Q: How does a small helical binder grip a site that mixes histidines and charges of both signs with small hydrophobic side chains? The target is a Bet v I/Major latex protein domain-containing protein from Kalanchoe fedtschenkoi.

Its sequence is: MASVEVSEAEAAGGLESEEPSLVGKLEDSIEIKSNAGDFHDVFSCRPHHIPNVSPDNIQGCGMHEGDWGTPGSTIVWDYVHEGKKKFAKEIVEAIDHENYSTTFKVIEGDIMEYYKNFRLIVKATPKKDGEGSIVHWTLEYEKLHENIPDPTSLMEFLHAISKDIDLHLQEVAAAGKNE

The starting 64-residue minibinder is: MTRVEKLEKEAREYVDEYAKAKDKKDSKLYLIDMVVGKMRKMPKEEKKEVTKMLKEALKDFESR

Here is the predicted structure of the unmutated complex.
């Protein structure tokens, strides 16, 4: 934004405060034991497997338009959040296989009663101490009204799904052993 | 039918239906993810049985 200038407020003692911004952002991270690339592949390439991975949270993930693992595709989630069945239709805006990041933009669904321009960005980063990864979630949004709370409950929901994916990936690895 | 036998039947039917699917890699991963996901709440003894069954199902899947 070009808010460059020394404002007229200096000269006039006018009000420089702006109306409260409806644009918001939440960032949070959790530690997982799984490989960052393995975690990334679930969300980026095979999100339709997630209903078997985190079934109490996600009951469906279907292709609306395009192909799995392809930026520009549109997918539909069926989920339960706060005890209520909900859905979201999302564009897969970006997949970064080098940095293990996937970006979804909500274009239809229950959360649009409260927000617009809602994006979810999930990124996995290998831990510096050798084993495991950090999963980073970023939620970007604009609230429809000032009284709408930040989506902290949704962030907690995404962390729960991420922990289920981590446990699942560990179980897949254990099932591959001879025992 | 026990829940282990039920899951084995489901995995077997999946192999019969999808071993020649267009996206065989995705179908193989789905078989793994489906079985491992459904065995998650089973006791350790049943998980061991299901793990053995899964290995056999994957061999069958690969052989087709």
């Amino acid at each position: 934004m070009a808010s460059v200038e020394v404002s007229e407020a200096e000269a006039a003692g006018g009000l420089e405060s702006e109306e409260p911004s409806l644009v918001g952002k939440l960032e949070d991270s959790i530690e997982i034991k799984s490989n960052a690339g393995d975690f990334h592949d679930v969300f980026s390439c095979r999100p339709h497997h997630i209903p078997n991975v985190s079934p109490d949270n996600i009951q469906g993930c279907g292709m609306h338009e395009g192909d799995w693992g392809t930026p520009g595709s549109t997918i539909v989630w069926d989920y339960v959040h706060e005890g209520k069945k909900k859905f979201a239709k999302e564009i897969v805006e970006a997949i970064d296989h080098e940095n293990y990041s996937t970006t979804f933009k909500v274009i239809e669904g229950d959360i649009m009663e409260y927000y617009k321009n809602f994006r979810l960005i999930v990124k996995a980063t290998p831990k510096k101490d050798g084993e495991g990864s950090i999963v980073h979630w970023t939620l970007e949004y604009e609230k429809l009204h000032e009284n709408i709370p930040d989506p902290t409950s949704l962030m907690e929901f995404l962390h729960a799904i991420s922990k289920d994916i981590d446990l699942h990936l560990q179980e897949v690895a254990a099932a591959g052993k001879n025992e | 039918m026990t829940r282990v036998e039920k899951l084995e039947k489901e995995a077997r039917e999946y192999v019969d239906e999808y071993a020649k699917a267009k996206d065989k890699k995705d179908s193989k991963l789905y078989l793994i993810d489906m079985v491992v996901g459904k065995m998650r709440k089973m006791p350790k003894e049943e998980k061991k049985e299901v793990t053995k069954m899964l290995k056999e199902a994957l061999k069958d899947f690969e052989s087709r």

A: It mainly uses its second helix, offering polar groups to target residues such as Arg46, His49 and Glu171, and hydrocarbon to target Val172. Every structure and binding outcome here comes from computation, and none is measured.

Q: Call the best design so far the parent. How does predicted affinity change with the binder substitution K41I?

A: Predicted affinity falls. Binder Lys41, in a loop, forms a salt bridge with target Asp56, while the uncharged isoleucine finds no lasting partner. The lost charge pair probably explains the drop, and the starting design remains the parent.

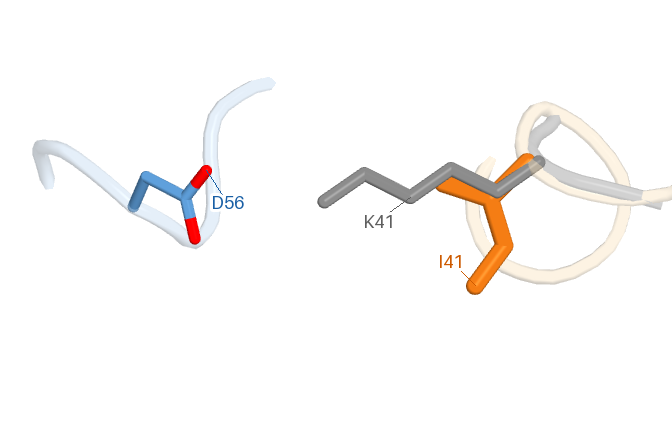
K41I beside target Asp56, with the old side chain gray, the new one orange and target residues blue. These views use one predicted model apiece and draw its polar contacts as dashes; the text goes by what most predictions agree on, which may be fewer bonds.

Q: What would you expect from M42F?

A: Expect stronger binding, probably. Neither methionine nor phenylalanine at this binder loop position keeps in contact with the target, so the contacts leave the gain unexplained. The M42F mutant becomes the parent.

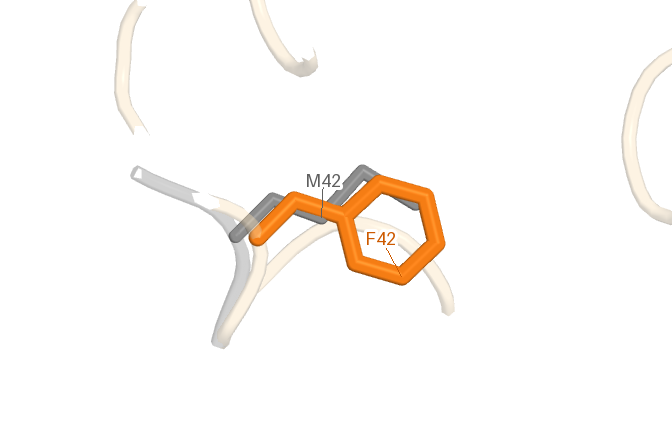
M42F, with no target residue close enough to be drawn.

Q: Is D33H affinity-enhancing, affinity-reducing or neutral?

A: Affinity-reducing, by prediction. Asp33, on the binder's second helix, forms a salt bridge with target Arg46, and both hydrogen-bonds to and rests against target His49 and His168. Histidine still lies against both rings and bonds to His49, but loses the other links, plausibly for want of a negative charge. Target Arg46 now pairs with binder Asp26 and sits near the like charge of binder Lys25, while binder Lys41 loses its salt bridge.

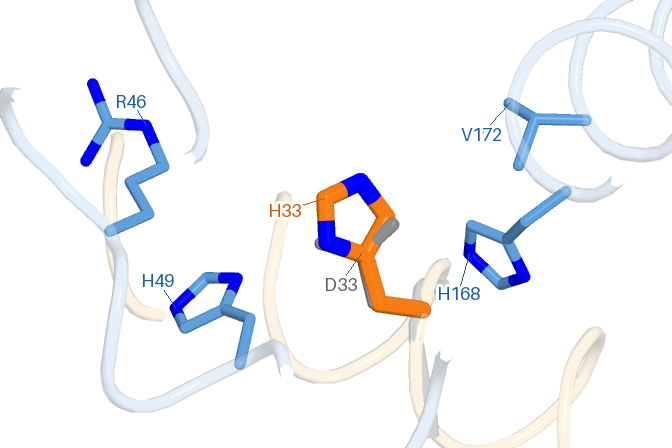
D33H among target Arg46, His49, His168 and Val172.

Q: Would D33E be preferred over the parent?

A: No, the parent is predicted to bind far better. Glutamate keeps the charge, yet the mutant cannot be placed reliably on the target. Its extra methylene may push the carboxylate beyond the spot where aspartate meets target Arg46, His49 and His168 together.

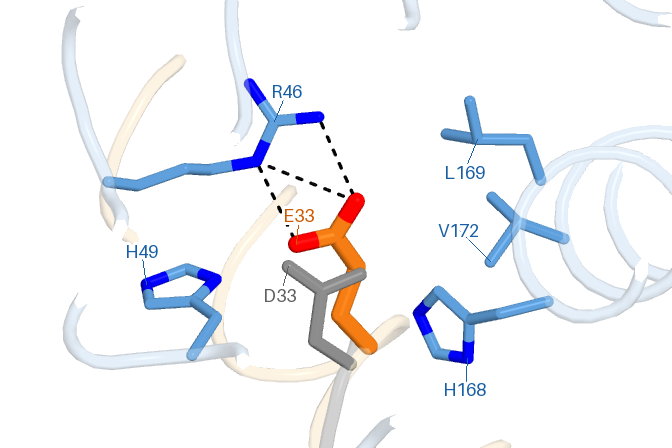
D33E with target Arg46, His49, His168, Leu169 and Val172.

Q: Describe the change in predicted affinity from M34F.

A: It falls sharply. Met34, on the binder's second helix, lies against target Asn52. Phenylalanine holds no stable contact, and the bridge from binder Lys41 to target Asp56 also goes. A rigid ring may be unable to settle where the flexible methionine does.

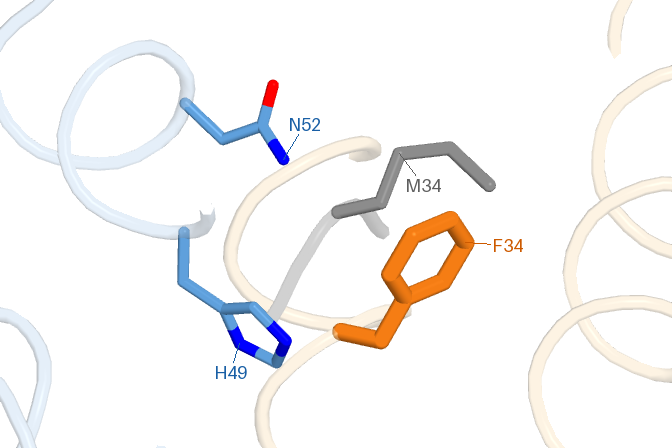
M34F near target His49 and Asn52.

Q: What should I expect if T51V is applied?

A: Expect roughly unchanged binding. Thr51, on the binder's third helix, touches target Ala175, and the similarly shaped valine does too, suggesting that the hydroxyl matters little. Target Glu171 gains a salt bridge with binder Lys47 but loses its packing with binder Arg40. The parent keeps threonine.

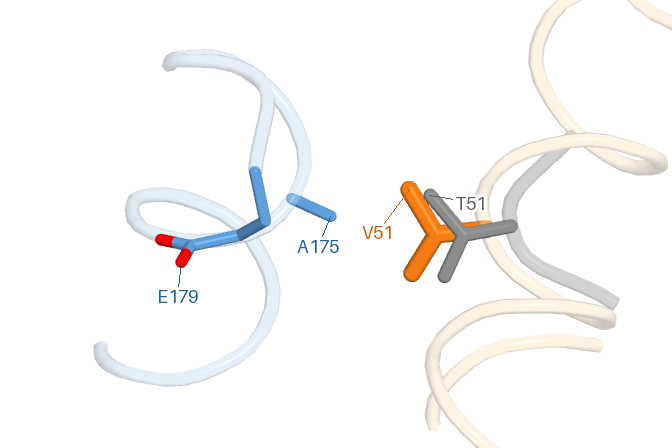
T51V beside target Ala175 and Glu179.

Q: How would you classify D33T?

A: As strongly affinity-reducing in the predictions. Threonine still leans on target His168 but gives up aspartate's salt bridge to target Arg46 and its hydrogen bonds to the histidines. A neutral hydroxyl seems a poor substitute for the carboxylate, and a new contact between binder Lys55 and target Glu179 does not compensate.

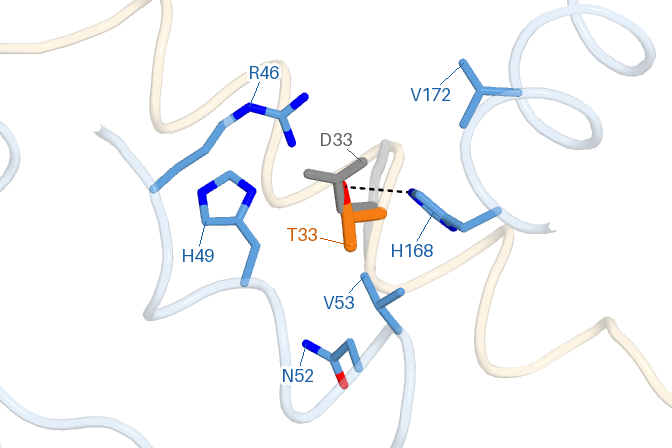
D33T with nearby target residues, including Arg46, His49 and His168.

Q: Would K38E engage the target better than the parent does?

A: No, predicted binding favors the parent. Lys38, on the binder's second helix, only grazes target Asn52, and glutamate has no persistent contact. Binder Lys55 gains a contact with target Glu179, but binder Met34 leaves target Asn52 and binder Lys41 leaves target Asp56. The charge reversal may therefore act by disturbing its neighbors.

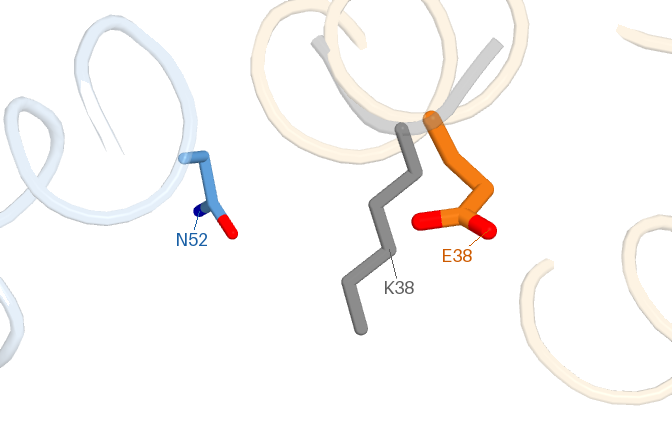
K38E near target Asn52.

Q: What does M34I do to predicted affinity?

A: It drops steeply. Methionine's contact with target Asn52 gives way to a complex too uncertain to interpret. Since isoleucine and phenylalanine are both hydrophobic, this binder position probably depends on methionine's slender, flexible shape.

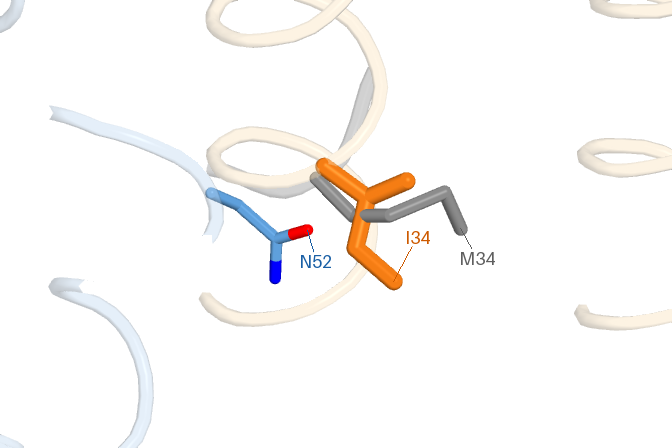
M34I beside target Asn52.

Q: What would you expect of Y30N?

A: Expect much weaker binding. Tyr30, on the binder's second helix, rests against target His49 and hydrogen-bonds to target Asn52. With asparagine, no dependable bound arrangement emerges. Its amide can form hydrogen bonds, but presumably lacks the reach and surface to do tyrosine's jobs.

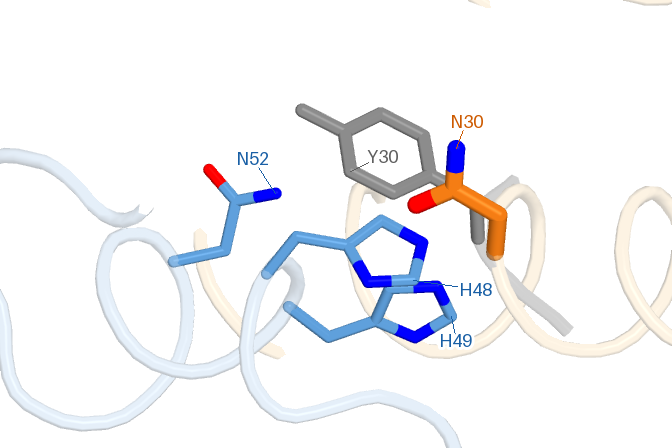
Y30N with target His48, His49 and Asn52.

Q: Is Y30I enhancing, reducing or neutral for affinity?

A: It is predicted to reduce affinity greatly. The binder's placement is again uncertain, so no new contacts can be described. Isoleucine offers hydrophobic bulk, but has neither a flat ring for target His49 nor a hydroxyl for target Asn52, which may be why it cannot replace tyrosine.

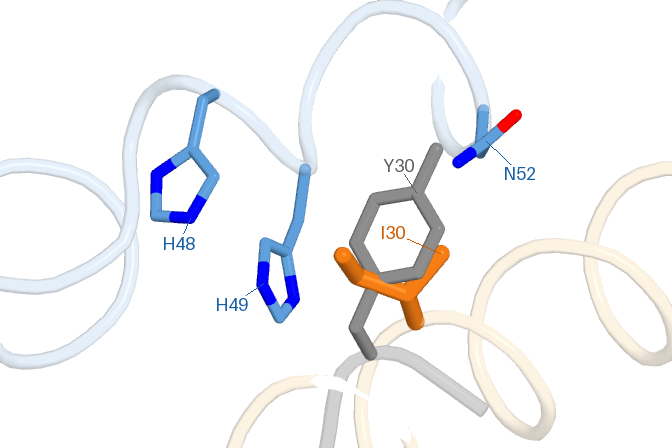
Y30I with target His48, His49 and Asn52.

Q: Would you choose L29Y over the parent?

A: No, the parent's modelled binding is far better. Leu29, on the binder's second helix, nestles against target Arg46, whereas tyrosine only brushes that arginine and target His49. Aromatic rings often pair well with arginine, but this geometry seems to suit the smaller aliphatic group.

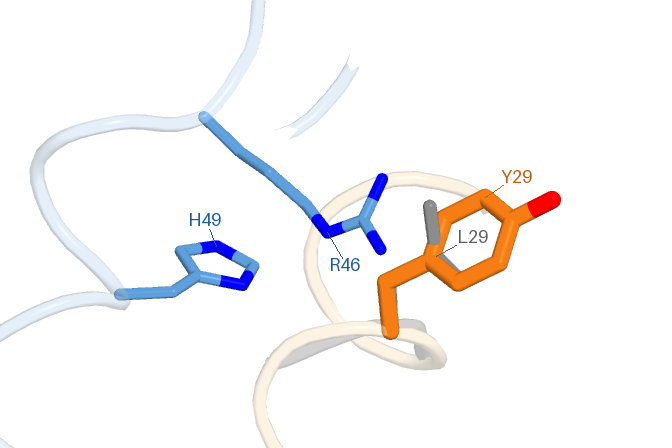
L29Y near target Arg46 and His49.

Q: How does predicted affinity respond to V36L?

A: It falls a long way. Val36, on the binder's second helix, fits against target His168, Glu171 and Val172, and leucine retains only Val172. Packing also disappears between binder Arg40 and target Glu171, and between binder Thr51 and target Ala175. The longer side chain may prop the surfaces apart.

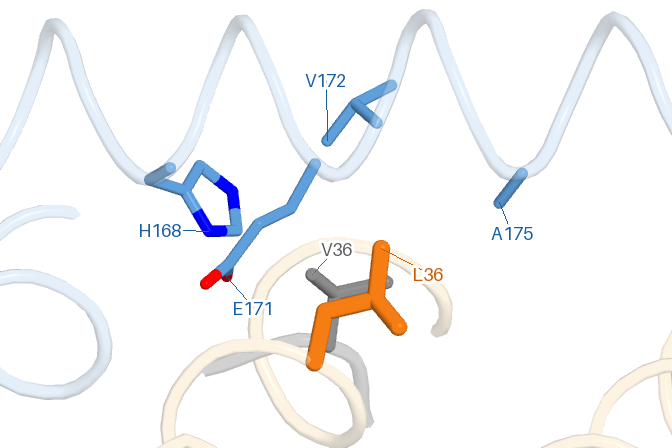
V36L among target His168, Glu171, Val172 and Ala175.

Q: What is the expectation for Y30H?

A: Much weaker binding is expected. Histidine preserves the binder's contact with target His49 but loses the hydrogen bond to target Asn52. Taken with the asparagine and isoleucine mutants, this suggests that the position needs both a ring and a polar group at tyrosine's reach.

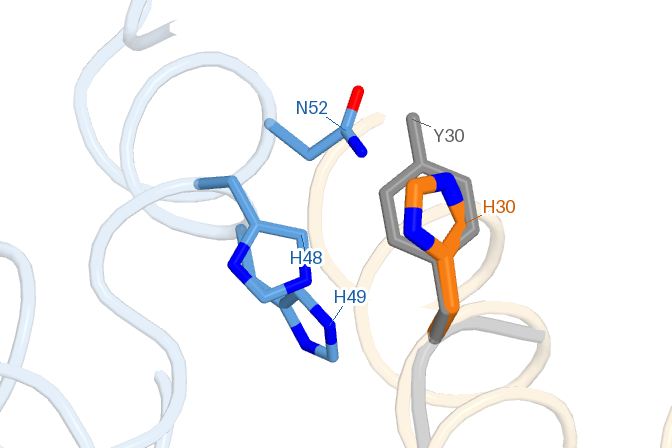
Y30H with target His48, His49 and Asn52.

Q: Which class does D33L belong in?

A: Strongly affinity-reducing, as computed. Leucine branches like aspartate but cannot form its salt bridge to target Arg46 or its hydrogen bonds to the target histidines, and the mutant has no trustworthy position on the target. Hydrocarbon probably leaves this polar cluster unsatisfied.

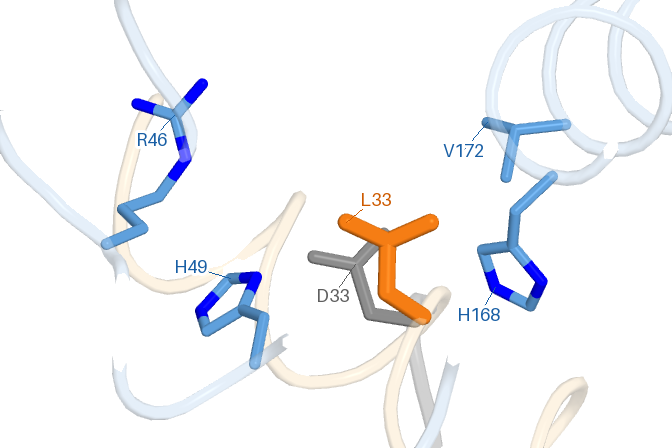
D33L among target Arg46, His49, His168 and Val172.

Q: Is D26N preferable to the parent?

A: No, the parent is predicted to bind better. Asp26, on the binder's second helix, hydrogen-bonds to target His48 and His49. Asparagine merely skims them and target Arg46, and binder Arg40 loses its packing against target Glu171. With size nearly unchanged, the likely cause is that an amide accepts hydrogen bonds less strongly than a carboxylate.

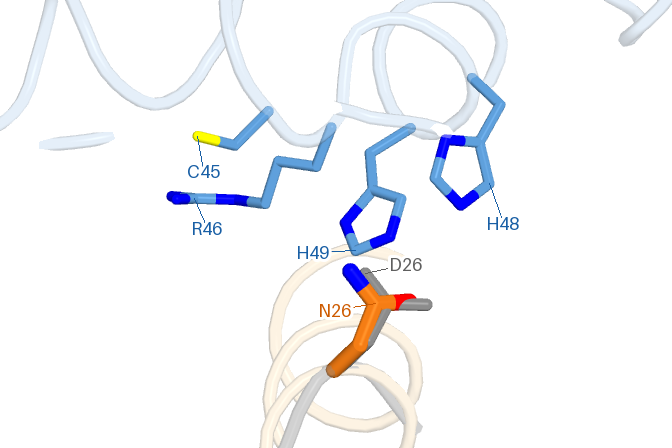
D26N near target Cys45, Arg46, His48 and His49.

Q: Describe the effect of K24R on predicted affinity.

A: Predicted affinity rises. This position on the binder's second helix stays positive, and neither lysine nor arginine engages the target consistently, so the contacts offer no explanation. K24R joins M42F in the parent.

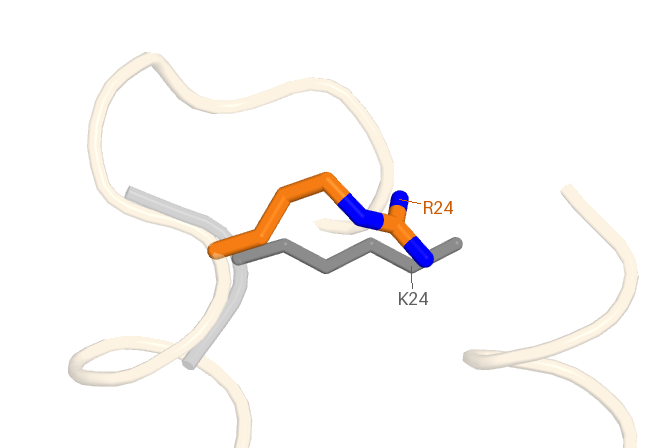
K24R, with no target residue near enough to be drawn.

Q: What would you expect with V36P?

A: Expect far weaker binding. Valine's fit against target His168, Glu171 and Val172 is replaced by an uncertain binding mode. Proline lacks the backbone amide hydrogen that helices rely on, so it may distort the binder's main contact helix.

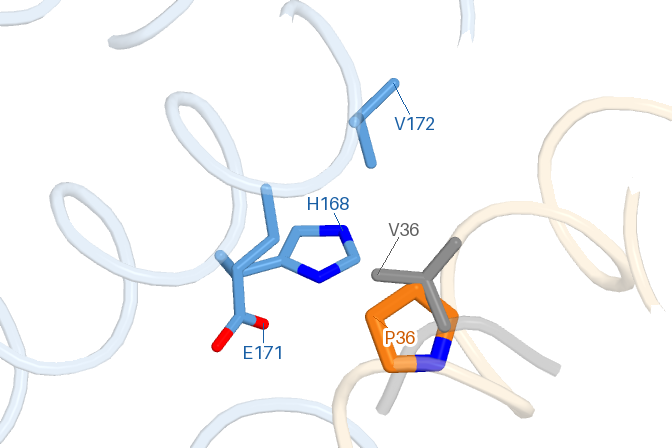
V36P beside target His168, Glu171 and Val172.

Q: Which design comes out best overall?

A: The K24R/M42F mutant, which is predicted to bind better than the start.

Its sequence is: MTRVEKLEKEAREYVDEYAKAKDRKDSKLYLIDMVVGKMRKFPKEEKKEVTKMLKEALKDFESR

Its interface is modelled with confidence and keeps most of the original contacts, although neither substitution makes a steady one itself. Binder Lys55 now rests on target Glu179. The salt bridge from binder Lys41 to target Asp56 is absent, as is the hydrogen bond from binder Arg40 to target His168.

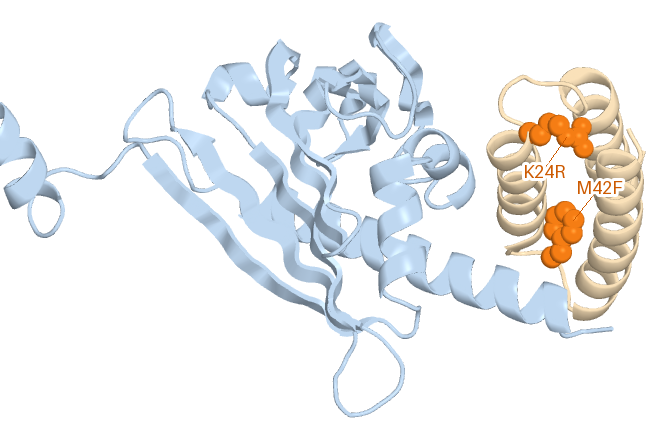
The final complex, with the target pale blue, the binder pale orange and the K24R/M42F side chains as orange spheres.

Q: So what does this target want from a binder?

A: The predictions favor a helix with closely fitted side chains. At its center is binder Asp33, a short carboxylate joining target Arg46, His49 and His168. Binder Asp26 supplies another for target His48 and His49, while binder Tyr30 offers a ring to target His49 and a hydrogen bond to target Asn52.

Around these, the binder's favored hydrophobic groups are aliphatic Leu29 against target Arg46, flexible Met34 against target Asn52, and compact Val36 against target His168, Glu171 and Val172. Binder Ile32 also meets target Val172, and binder Arg40 reaches target Glu171 and the Val53 backbone, but no mutant probes either position. Threonine and valine serve about equally at binder position 51.

The predictions argue against neutralizing either aspartate, lengthening Asp33, shrinking Tyr30, enlarging Leu29 or Val36, putting a ring or branch in place of Met34, or placing proline at position 36. They also prefer the binder's lysines to glutamate at 38 and isoleucine at 41. They favor preserving the contact face and exploring positions outside it, where Arg24 and Phe42 each improve computed binding.